# Substitutions in a nanobody against a HEAT repeat protein

Target, a HEAT repeat protein from Catenibacillus scindens: MSKLDKVQKVVHKGKVHELVKLTQDKEEEIRMAAVSGLGEVGGDDGFNALIALLESEDEEIKIAAVKALAIVNNDHAETHLRYLMEHDSNPKIQEAIRKSLSILSKSSH

Starting design, a nanobody numbered sequentially along its chain: QVQLQESGGGLVQAGGSLRLSCAASGNVSIIFSMGWYRQAPGKEREFVAGIVGRRTMYADSVKGRFTISRDNAKNTVYLQMNSLKPEDTAVYYCAADTFPSVGTYWGQGTQVTVSS

Predicted complex (target, then binder):
């Protein structure tokens, strides 16, 4: 069983704490799957974990968290993304935020 | 690292229907979103429909006529196009975004021609 298969099992079981640990994995693909998985699991715990990742010093983790907030079903995602847009001047973060806000404002359920 | 292959295009009379397919292969586990764009001769490529997680999105010009759906087991997205109009004539491109990339993967396109 691949490490990526293990991540998918953790997502299926909804184990947010294990996903958070996997966001620090040495392999980029595993880190990205873990952040995506937090968005898929959602709930208060998954959402709060994503909000914490918005403070990451790792640009790729931060971008992934911004994207995962477009997946999570939480009414407060837009507010946090708008705050980050006002307080992070990185052009890549700005672009990722604009994409996620567009998805959240224009999507149908 | 992600490859996209469109199919299902063709010639159809106005009012008719077509179903486009886009099969994804390669590193599909990190796909964030998939969708469809189209480009008519002499025009810029434009967004048609997209799917991100469970959310779907449509351009205003196709709302109510087109439906995007996904089969996760096959890593395939579909575009059901009903009530087709001559102005829907274009090359239709499948697109995918991945984590954490800001870039977009594109298919080679499939021609849709709607005759009056």

Every structure and binding outcome described here is a computer prediction, not a laboratory measurement.

## Met57Asp/Pro100Gly

Problem: Met57 lies in CDR2 of the binder and Pro100 in CDR3. What happens when the first becomes acidic and the second loses its side chain altogether?

Solution: This mutant is much more likely to bind, by the model, and becomes the baseline. Met57 rests against the target's Ile103 and Ser107; Asp57 instead forms a salt bridge with the target's Lys106. Pro100 packs against the target's Met32, Glu60 and Ile63, while Gly100 makes only light contact there. Arg55 gives up two hydrogen bonds, to Ser107 and the backbone of Val72. The new charge pairing probably helps, but the two substitutions are not separated.

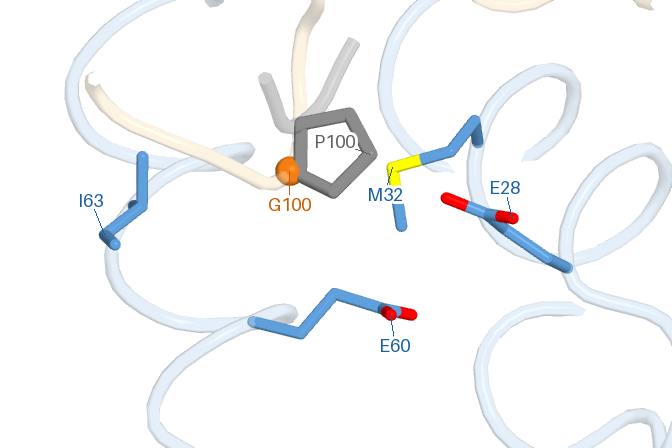
Close-up of Pro100Gly with the target's Glu28, Met32, Glu60 and Ile63; the old side chain is gray, the new one orange and the target's residues blue. In every panel, a dashed line is a polar contact in that particular model; the text counts only contacts that most of the models share.

## Thr98Ile/Gly100Thr

Problem: Both substitutions fall in CDR3. Does the loop accept a greasier residue at 98 and a branched side chain at 100?

Solution: The modelled interaction gets much weaker, so the baseline stands. Residue 98 keeps its backbone hydrogen bond to the target's Lys67. Thr100 now packs on the target's Met32, but Phe99 loses its own contact with that residue, and the binder's Ile30 and Val102 let go of Glu28 and Lys92. The added bulk at 100 may disturb its neighbors, though Ile98 could share the blame.

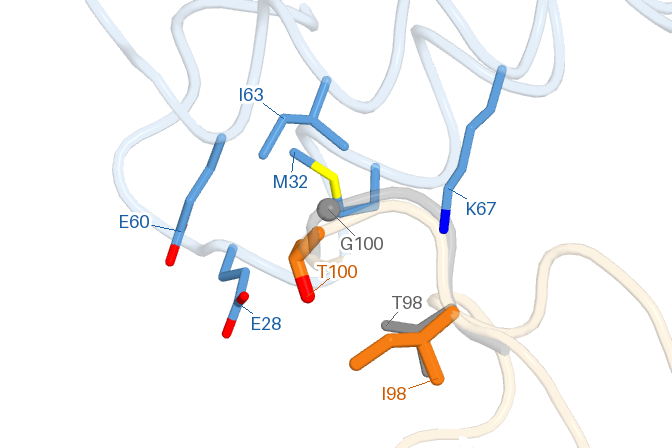
Close-up of Gly100Thr and Thr98Ile with the target's Glu28, Met32, Glu60, Ile63 and Lys67.

## Asp97Pro/Gly100Ser

Problem: Still in CDR3, what if Asp97 becomes a rigid, uncharged proline while Gly100 gains a small polar side chain?

Solution: Binding is predicted to be severely impaired, and the baseline is kept. In it, Asp97 sits loosely near the target's Lys67 and Lys99. The model finds no reliable placement for the mutant, so there are no new contacts to compare. Losing a negative charge near two lysines is a plausible cost, but serine at 100 arrives at the same time.

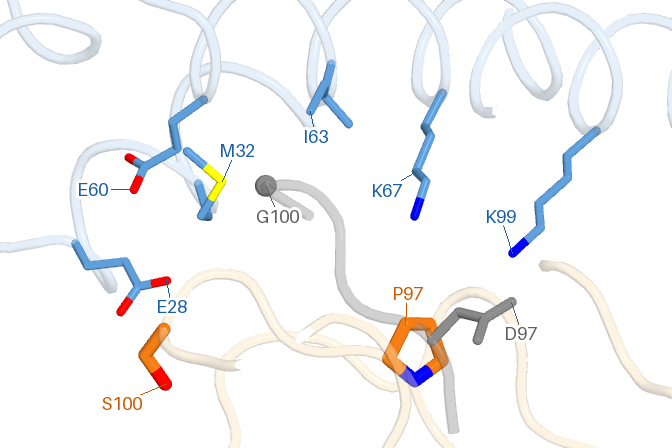
Close-up of Asp97Pro and Gly100Ser, laid onto the earlier design's pose, with the target's Glu28, Met32, Glu60, Ile63, Lys67 and Lys99.

## Asn27Lys/Thr104Gln

Problem: Asn27 is in CDR1 and Thr104 is near the end of CDR3. What do a positive charge at 27 and a longer polar side chain at 104 bring?

Solution: The mutant is predicted to bind more tightly, and both substitutions join the baseline. Asn27 only grazes the target's Glu29; Lys27 packs on it and forms a salt bridge with Glu28. Gln104 has no lasting contact with the target, whereas Thr104 lightly touched Lys99. Opposite charges meeting at 27 are the likeliest source of the gain.

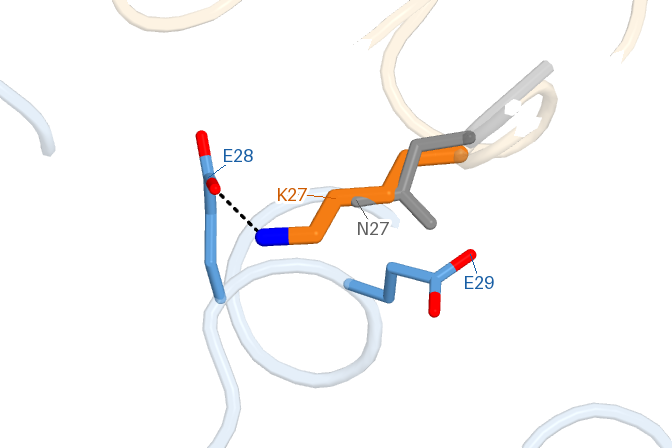
Close-up of Asn27Lys with the target's Glu28 and Glu29.

## Gly53Ser/Thr98Val/Gly103Asp/Gln104Leu

Problem: One substitution is in CDR2 and three are in CDR3. Can this mixed set of small, greasy and acidic changes add anything?

Solution: Computed binding goes up, and all four substitutions are carried forward. The direct changes are modest: Ser53 brushes the target's Ile71, Leu104 brushes Lys99, and Asp103 touches nothing steadily. Val98 retains the backbone hydrogen bond to Lys67. Elsewhere, Phe99 regains its packing on the target's Met32, while Arg55 loses its hydrogen bond to Ser107. These contacts do not clearly account for the gain.

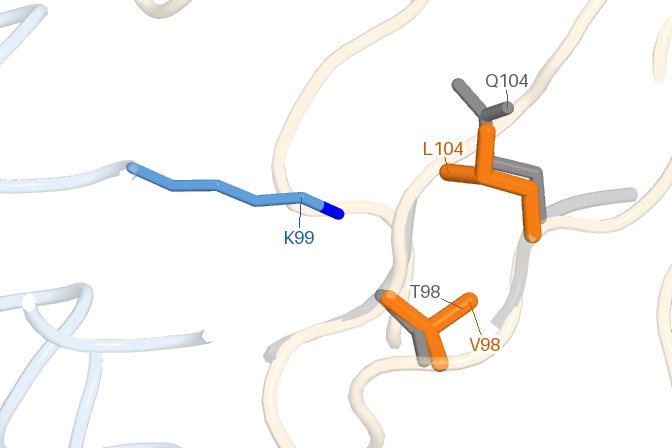
Close-up of Thr98Val and Gln104Leu with the target's Lys99.

## Phe99Trp/Val102Gln

Problem: In CDR3, can a larger aromatic ring replace Phe99 while a polar side chain replaces Val102?

Solution: Predicted binding hardly moves, and the baseline is retained. Trp99 covers the same target residues as Phe99, namely Met32, Ser36, Ala64 and Lys67, and adds Ala68. Gln102 hydrogen-bonds to Lys67 and swaps contact with Glu95 for Ala96. Against that, Ser29 comes away from the target's Leu4, and Asp97 loses its salt bridge with Lys99. Gains and losses may roughly cancel.

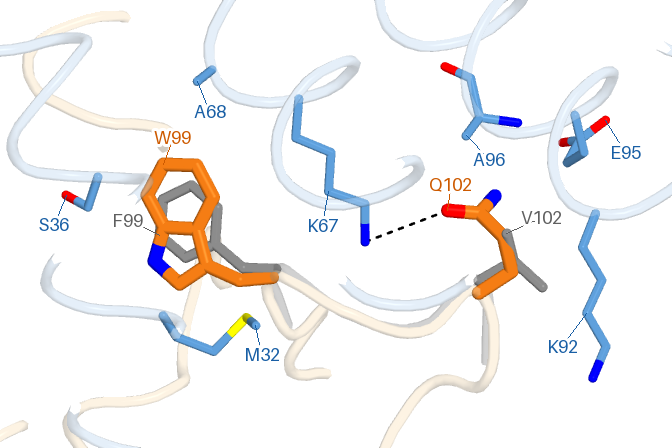
Close-up of Phe99Trp and Val102Gln with the target's Met32, Ser36, Lys67, Ala68, Lys92, Glu95 and Ala96.

## Ile30Phe/Arg55His/Asp57Gln/Asp97Gln

Problem: These substitutions span all three CDRs. What follows when Ile30 becomes aromatic, Arg55 becomes histidine and two aspartates become neutral glutamines?

Solution: This mutant is far less likely to bind, by the model, leaving the baseline in place. There, Asp57 pairs with the target's Lys106, Asp97 with Lys67 and Lys99, Arg55 packs on Ser107, and Ile30 packs on Glu29 and Met32. No trustworthy pose emerges for the mutant. Removing two negative charges that face lysines probably hurts, but four simultaneous changes cannot be ranked.

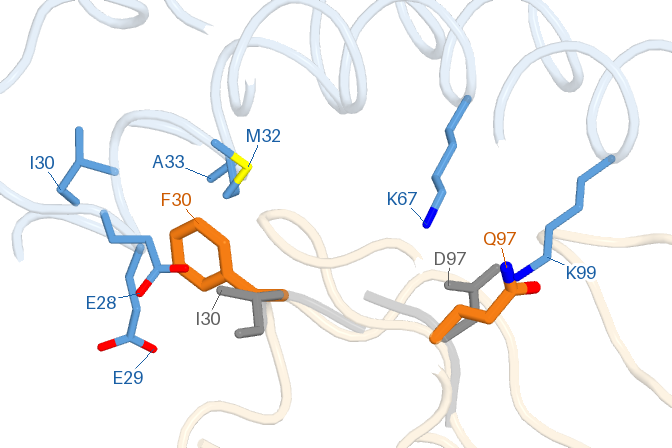
Close-up of Ile30Phe and Asp97Gln, laid onto the earlier design's pose, with the target's Glu28, Glu29, Ile30, Met32, Ala33, Lys67 and Lys99.

## Phe32Ser/Phe99Ile/Gly100Glu/Ser101Arg

Problem: Here CDR1 loses an aromatic ring at 32, and CDR3 loses one at 99 while gaining charges at 100 and 101. Does the interface tolerate it?

Solution: The modelled interaction becomes drastically weaker, and none of the four is kept. In the baseline, Phe32 packs on the target's Lys67 and Ile103, and Phe99 on Met32, Ser36, Ala64 and Lys67. The backbone of Ser101 also hydrogen-bonds to Lys67. The mutant's position cannot be modelled with confidence. Loss of two aromatic rings is a reasonable suspect, not an isolated cause.

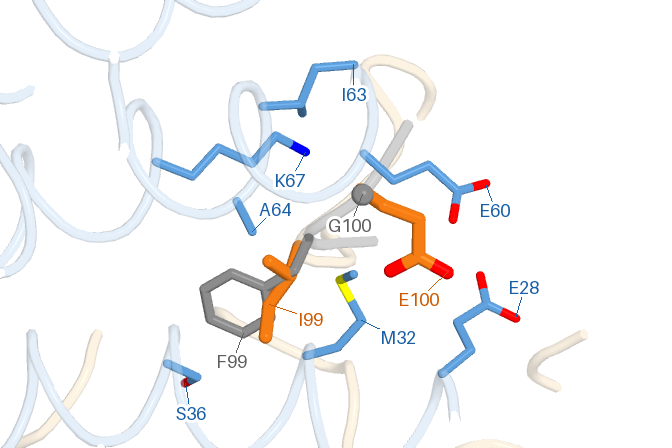
Close-up of Phe99Ile and Gly100Glu with the target's Glu28, Met32, Ser36, Glu60, Ile63, Ala64 and Lys67.

## Ser29Arg/Ile30Lys

Problem: Two neighbors in CDR1 both become long and positively charged. How does the target respond?

Solution: The pair is predicted to improve binding and becomes part of the baseline. Ser29 packs on the target's Leu4 and hydrogen-bonds to Glu29; Arg29 packs on Leu4, Glu29 and Ala33, with its backbone bonded to Glu29. Lys30 keeps contact with Met32 and forms a salt bridge with Glu28, while Lys27 gives up its own bridge to Glu28. Positive charge suits this acidic patch, although the pair does not show which residue matters more.

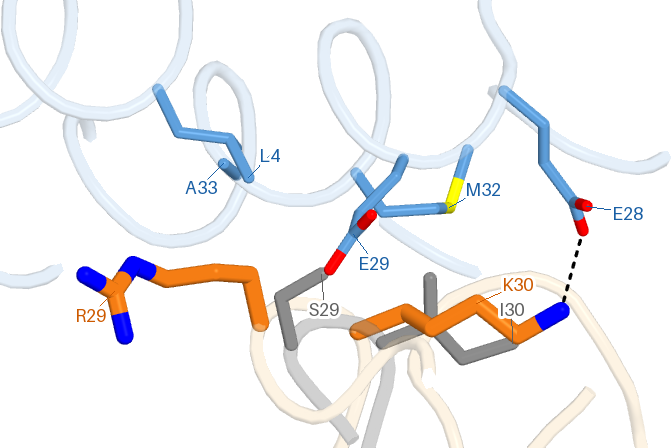
Close-up of Ser29Arg and Ile30Lys with the target's Leu4, Glu28, Glu29, Met32 and Ala33.

## Phe32Asp/Phe99Glu

Problem: What if the aromatic residues at 32, in CDR1, and 99, in CDR3, both turn acidic?

Solution: Computed binding drops sharply, and the baseline does not change. Asp32 finds a salt bridge with the target's Lys99, but Glu99 has no stable contact where Phe99 had packed on Met32, Ser36, Ala64, Lys67 and Ala68. The whole binder also settles in a different pose. One new charge pair apparently cannot make up for the lost aromatic packing.

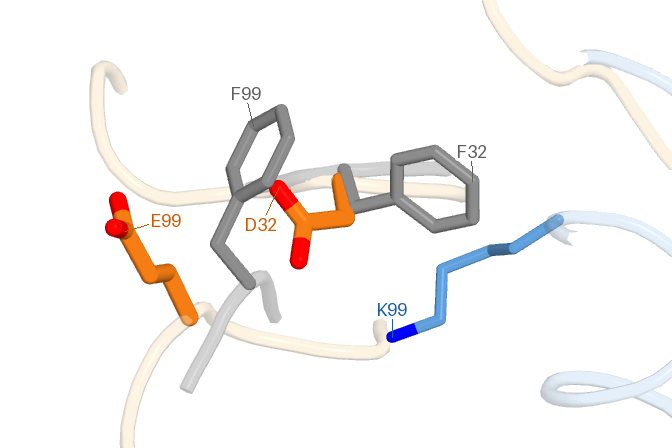
Close-up of Phe99Glu and Phe32Asp with the target's Lys99, the old binder laid onto the new pose.

## Lys27Arg/Lys30Tyr/Phe32Ile/Phe99Ile

Problem: Three CDR1 positions and one in CDR3 change together. Can isoleucine stand in for both phenylalanines while 27 stays positive and 30 becomes aromatic?

Solution: The mutant is predicted to bind far more weakly, so the baseline remains. The model offers no dependable pose. At stake are Lys27's packing on the target's Glu29, Lys30's salt bridge with Glu28, Phe32's contacts with Lys67 and Ile103, and Phe99's broad packing around Met32 and Ala64. Isoleucine is greasy but lacks a flat ring, which may be why it is a poor substitute.

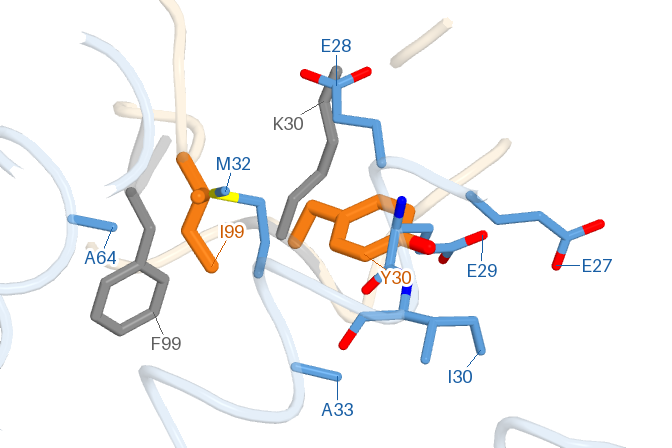
Close-up of Phe99Ile and Lys30Tyr, laid onto the earlier design's pose, with the target's Glu27, Glu28, Glu29, Ile30, Met32, Ala33 and Ala64.

## Lys27Tyr/Gly100Arg

Problem: CDR1 trades a charge for an aromatic ring at 27, and CDR3 places a long, positive side chain at 100. Is that a good exchange?

Solution: Binding is predicted to be badly impaired, and neither substitution is adopted. On paper the contacts look rich: Arg100 forms salt bridges with the target's Glu28 and Glu60, and Tyr27 packs on Glu29 and hydrogen-bonds to its backbone. Yet Val28 and Arg29 lose their backbone hydrogen bonds to Glu29. The new contacts do not explain the fall; a large side chain at 100 may simply cost more than it earns.

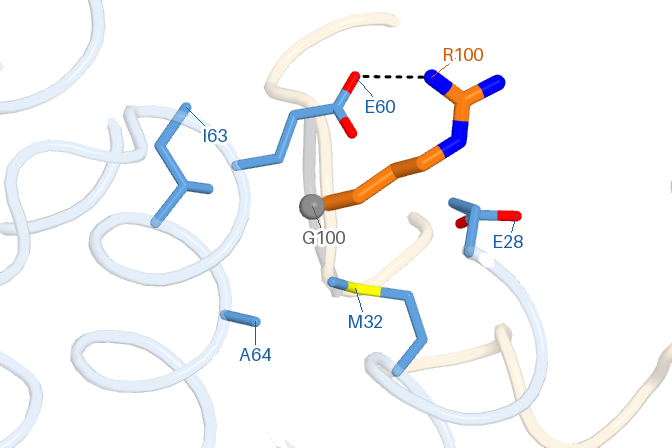
Close-up of Gly100Arg with the target's Glu28, Met32, Glu60, Ile63 and Ala64.

## Lys30Ile/Ser101Gly

Problem: Does it matter if Lys30 in CDR1 goes back to isoleucine while Ser101 in CDR3 is trimmed to glycine?

Solution: By the model, binding is about as likely as before, and the baseline is left as it was. Ile30 loses the salt bridge with the target's Glu28 but packs on Glu28, Glu29 and Met32, and Lys27 picks up a bridge to Glu28. Gly101 keeps the backbone hydrogen bond to Lys67. A nearby lysine taking over the charge pairing may explain the even result.

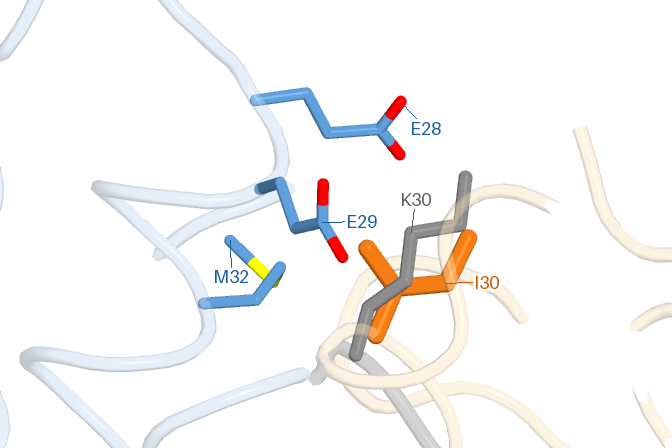
Close-up of Lys30Ile with the target's Glu28, Glu29 and Met32.

## Phe32Leu/Gly100Ala

Problem: These are gentle changes: a ring becomes a smaller greasy side chain at 32 in CDR1, and one methyl group is added at 100 in CDR3. Are they gentle enough?

Solution: The modelled interaction weakens greatly, and the baseline holds. Phe32 had packed on the target's Lys67 and Ile103, and Gly100 had lain lightly against Met32, Glu60, Ile63 and Ala64. No pose of the mutant can be relied on. Losing the ring, adding the methyl group, or both could be responsible.

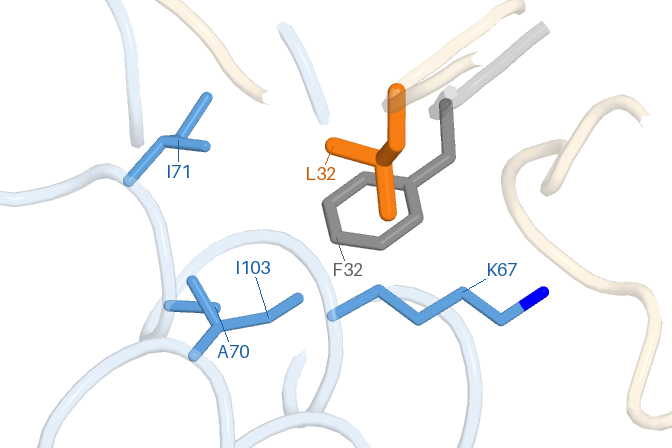
Close-up of Phe32Leu with the target's Lys67, Ala70, Ile71 and Ile103.

## Lys27Asn/Arg29Ser

Problem: Two CDR1 positions return to their original, uncharged residues. Is the positive charge there missed?

Solution: Computed binding goes down, though not drastically, and the baseline keeps Lys27 and Arg29. Asn27 still packs on the target's Glu29. Ser29 holds on to Leu4 and hydrogen-bonds to Glu29, but no longer reaches Ala33, and Val28's backbone hydrogen bond to Glu29 disappears. Less positive charge beside acidic residues fits the decline, without showing which position contributes more.

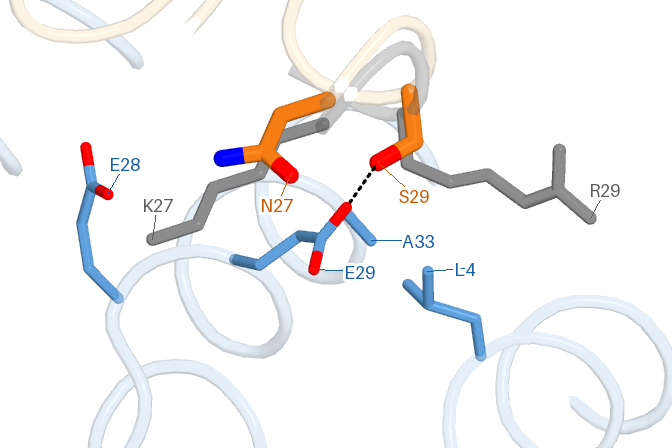
Close-up of Arg29Ser and Lys27Asn with the target's Leu4, Glu28, Glu29 and Ala33.

## Gly26Tyr/Phe99Gly

Problem: What if a bulky ring appears at 26, at the start of CDR1, while the one at 99 in CDR3 is removed?

Solution: This mutant is much less likely to bind, by the model, and the baseline is unchanged. Gly26 had merely grazed the target's Glu29, whereas Phe99 packed on Met32, Ser36, Ala64, Lys67 and Ala68. The mutant gets no dependable pose. Removing the ring at 99 probably leaves a greasy surface uncovered, but Tyr26 may add to the damage.

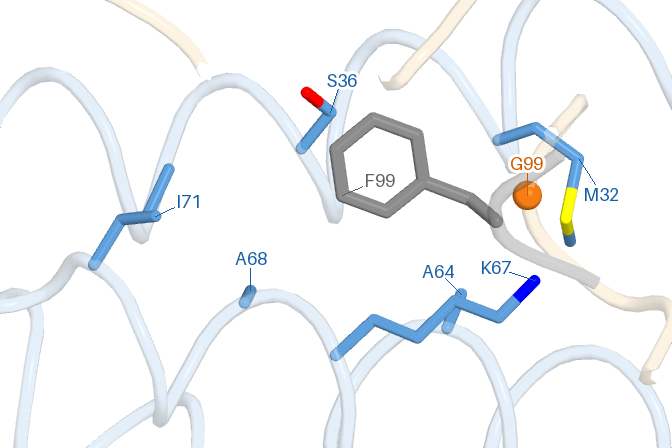
Close-up of Phe99Gly with the target's Met32, Ser36, Ala64, Lys67, Ala68 and Ile71.

## The final design

The best design overall is the last baseline, predicted to bind much more tightly than the start. It carries Lys27, Arg29, Lys30, Ser53, Asp57, Val98, Gly100, Asp103 and Leu104.

Final design: QVQLQESGGGLVQAGGSLRLSCAASGKVRKIFSMGWYRQAPGKEREFVAGIVSRRTDYADSVKGRFTISRDNAKNTVYLQMNSLKPEDTAVYYCAADVFGSVDLYWGQGTQVTVSS

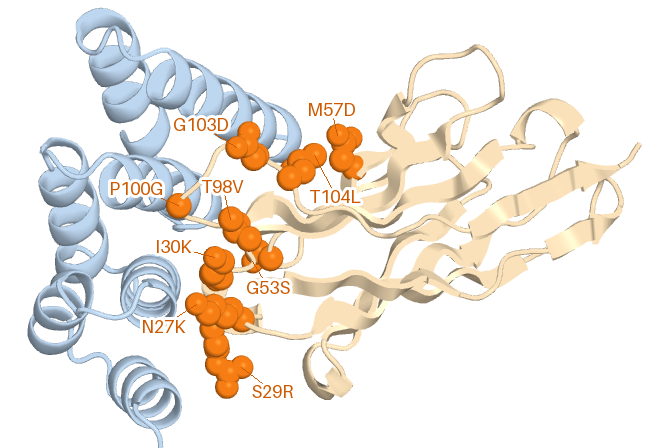
The whole final complex, with the target pale blue, the binder pale orange and the side chains that differ from the start shown as orange spheres.

## What this target wants from a binder

The predictions favor an aromatic residue at 99, set among the target's Met32, Ser36, Ala64, Lys67 and Ala68. Tryptophan holds level there alongside Gln102; isoleucine, glutamate and glycine appear only in mutants that fall far behind. Phe32, against Lys67 and Ile103, also looks worth keeping, since serine, aspartate, isoleucine and leucine all sit in failing mutants, though always with other changes.

CDR1 does best with positive charge facing the target's Glu28 and Glu29. Lys27 and Arg29 are favored as a pair, while position 30 seems to accept lysine or isoleucine. Acidic residues suit the target's lysines: Asp57 meets Lys106, and Asp97 meets Lys67. Neutral replacements at these positions occur only in mutants predicted to do much worse, but never alone.

Position 100 favors glycine. Threonine, serine, glutamate, arginine and alanine all accompany large predicted losses, so side chains there are best avoided, even ones that promise new salt bridges. At 98 and 101, the backbone makes the hydrogen bond to Lys67, which leaves some freedom in the side chain: valine is accepted at 98 and glycine at 101.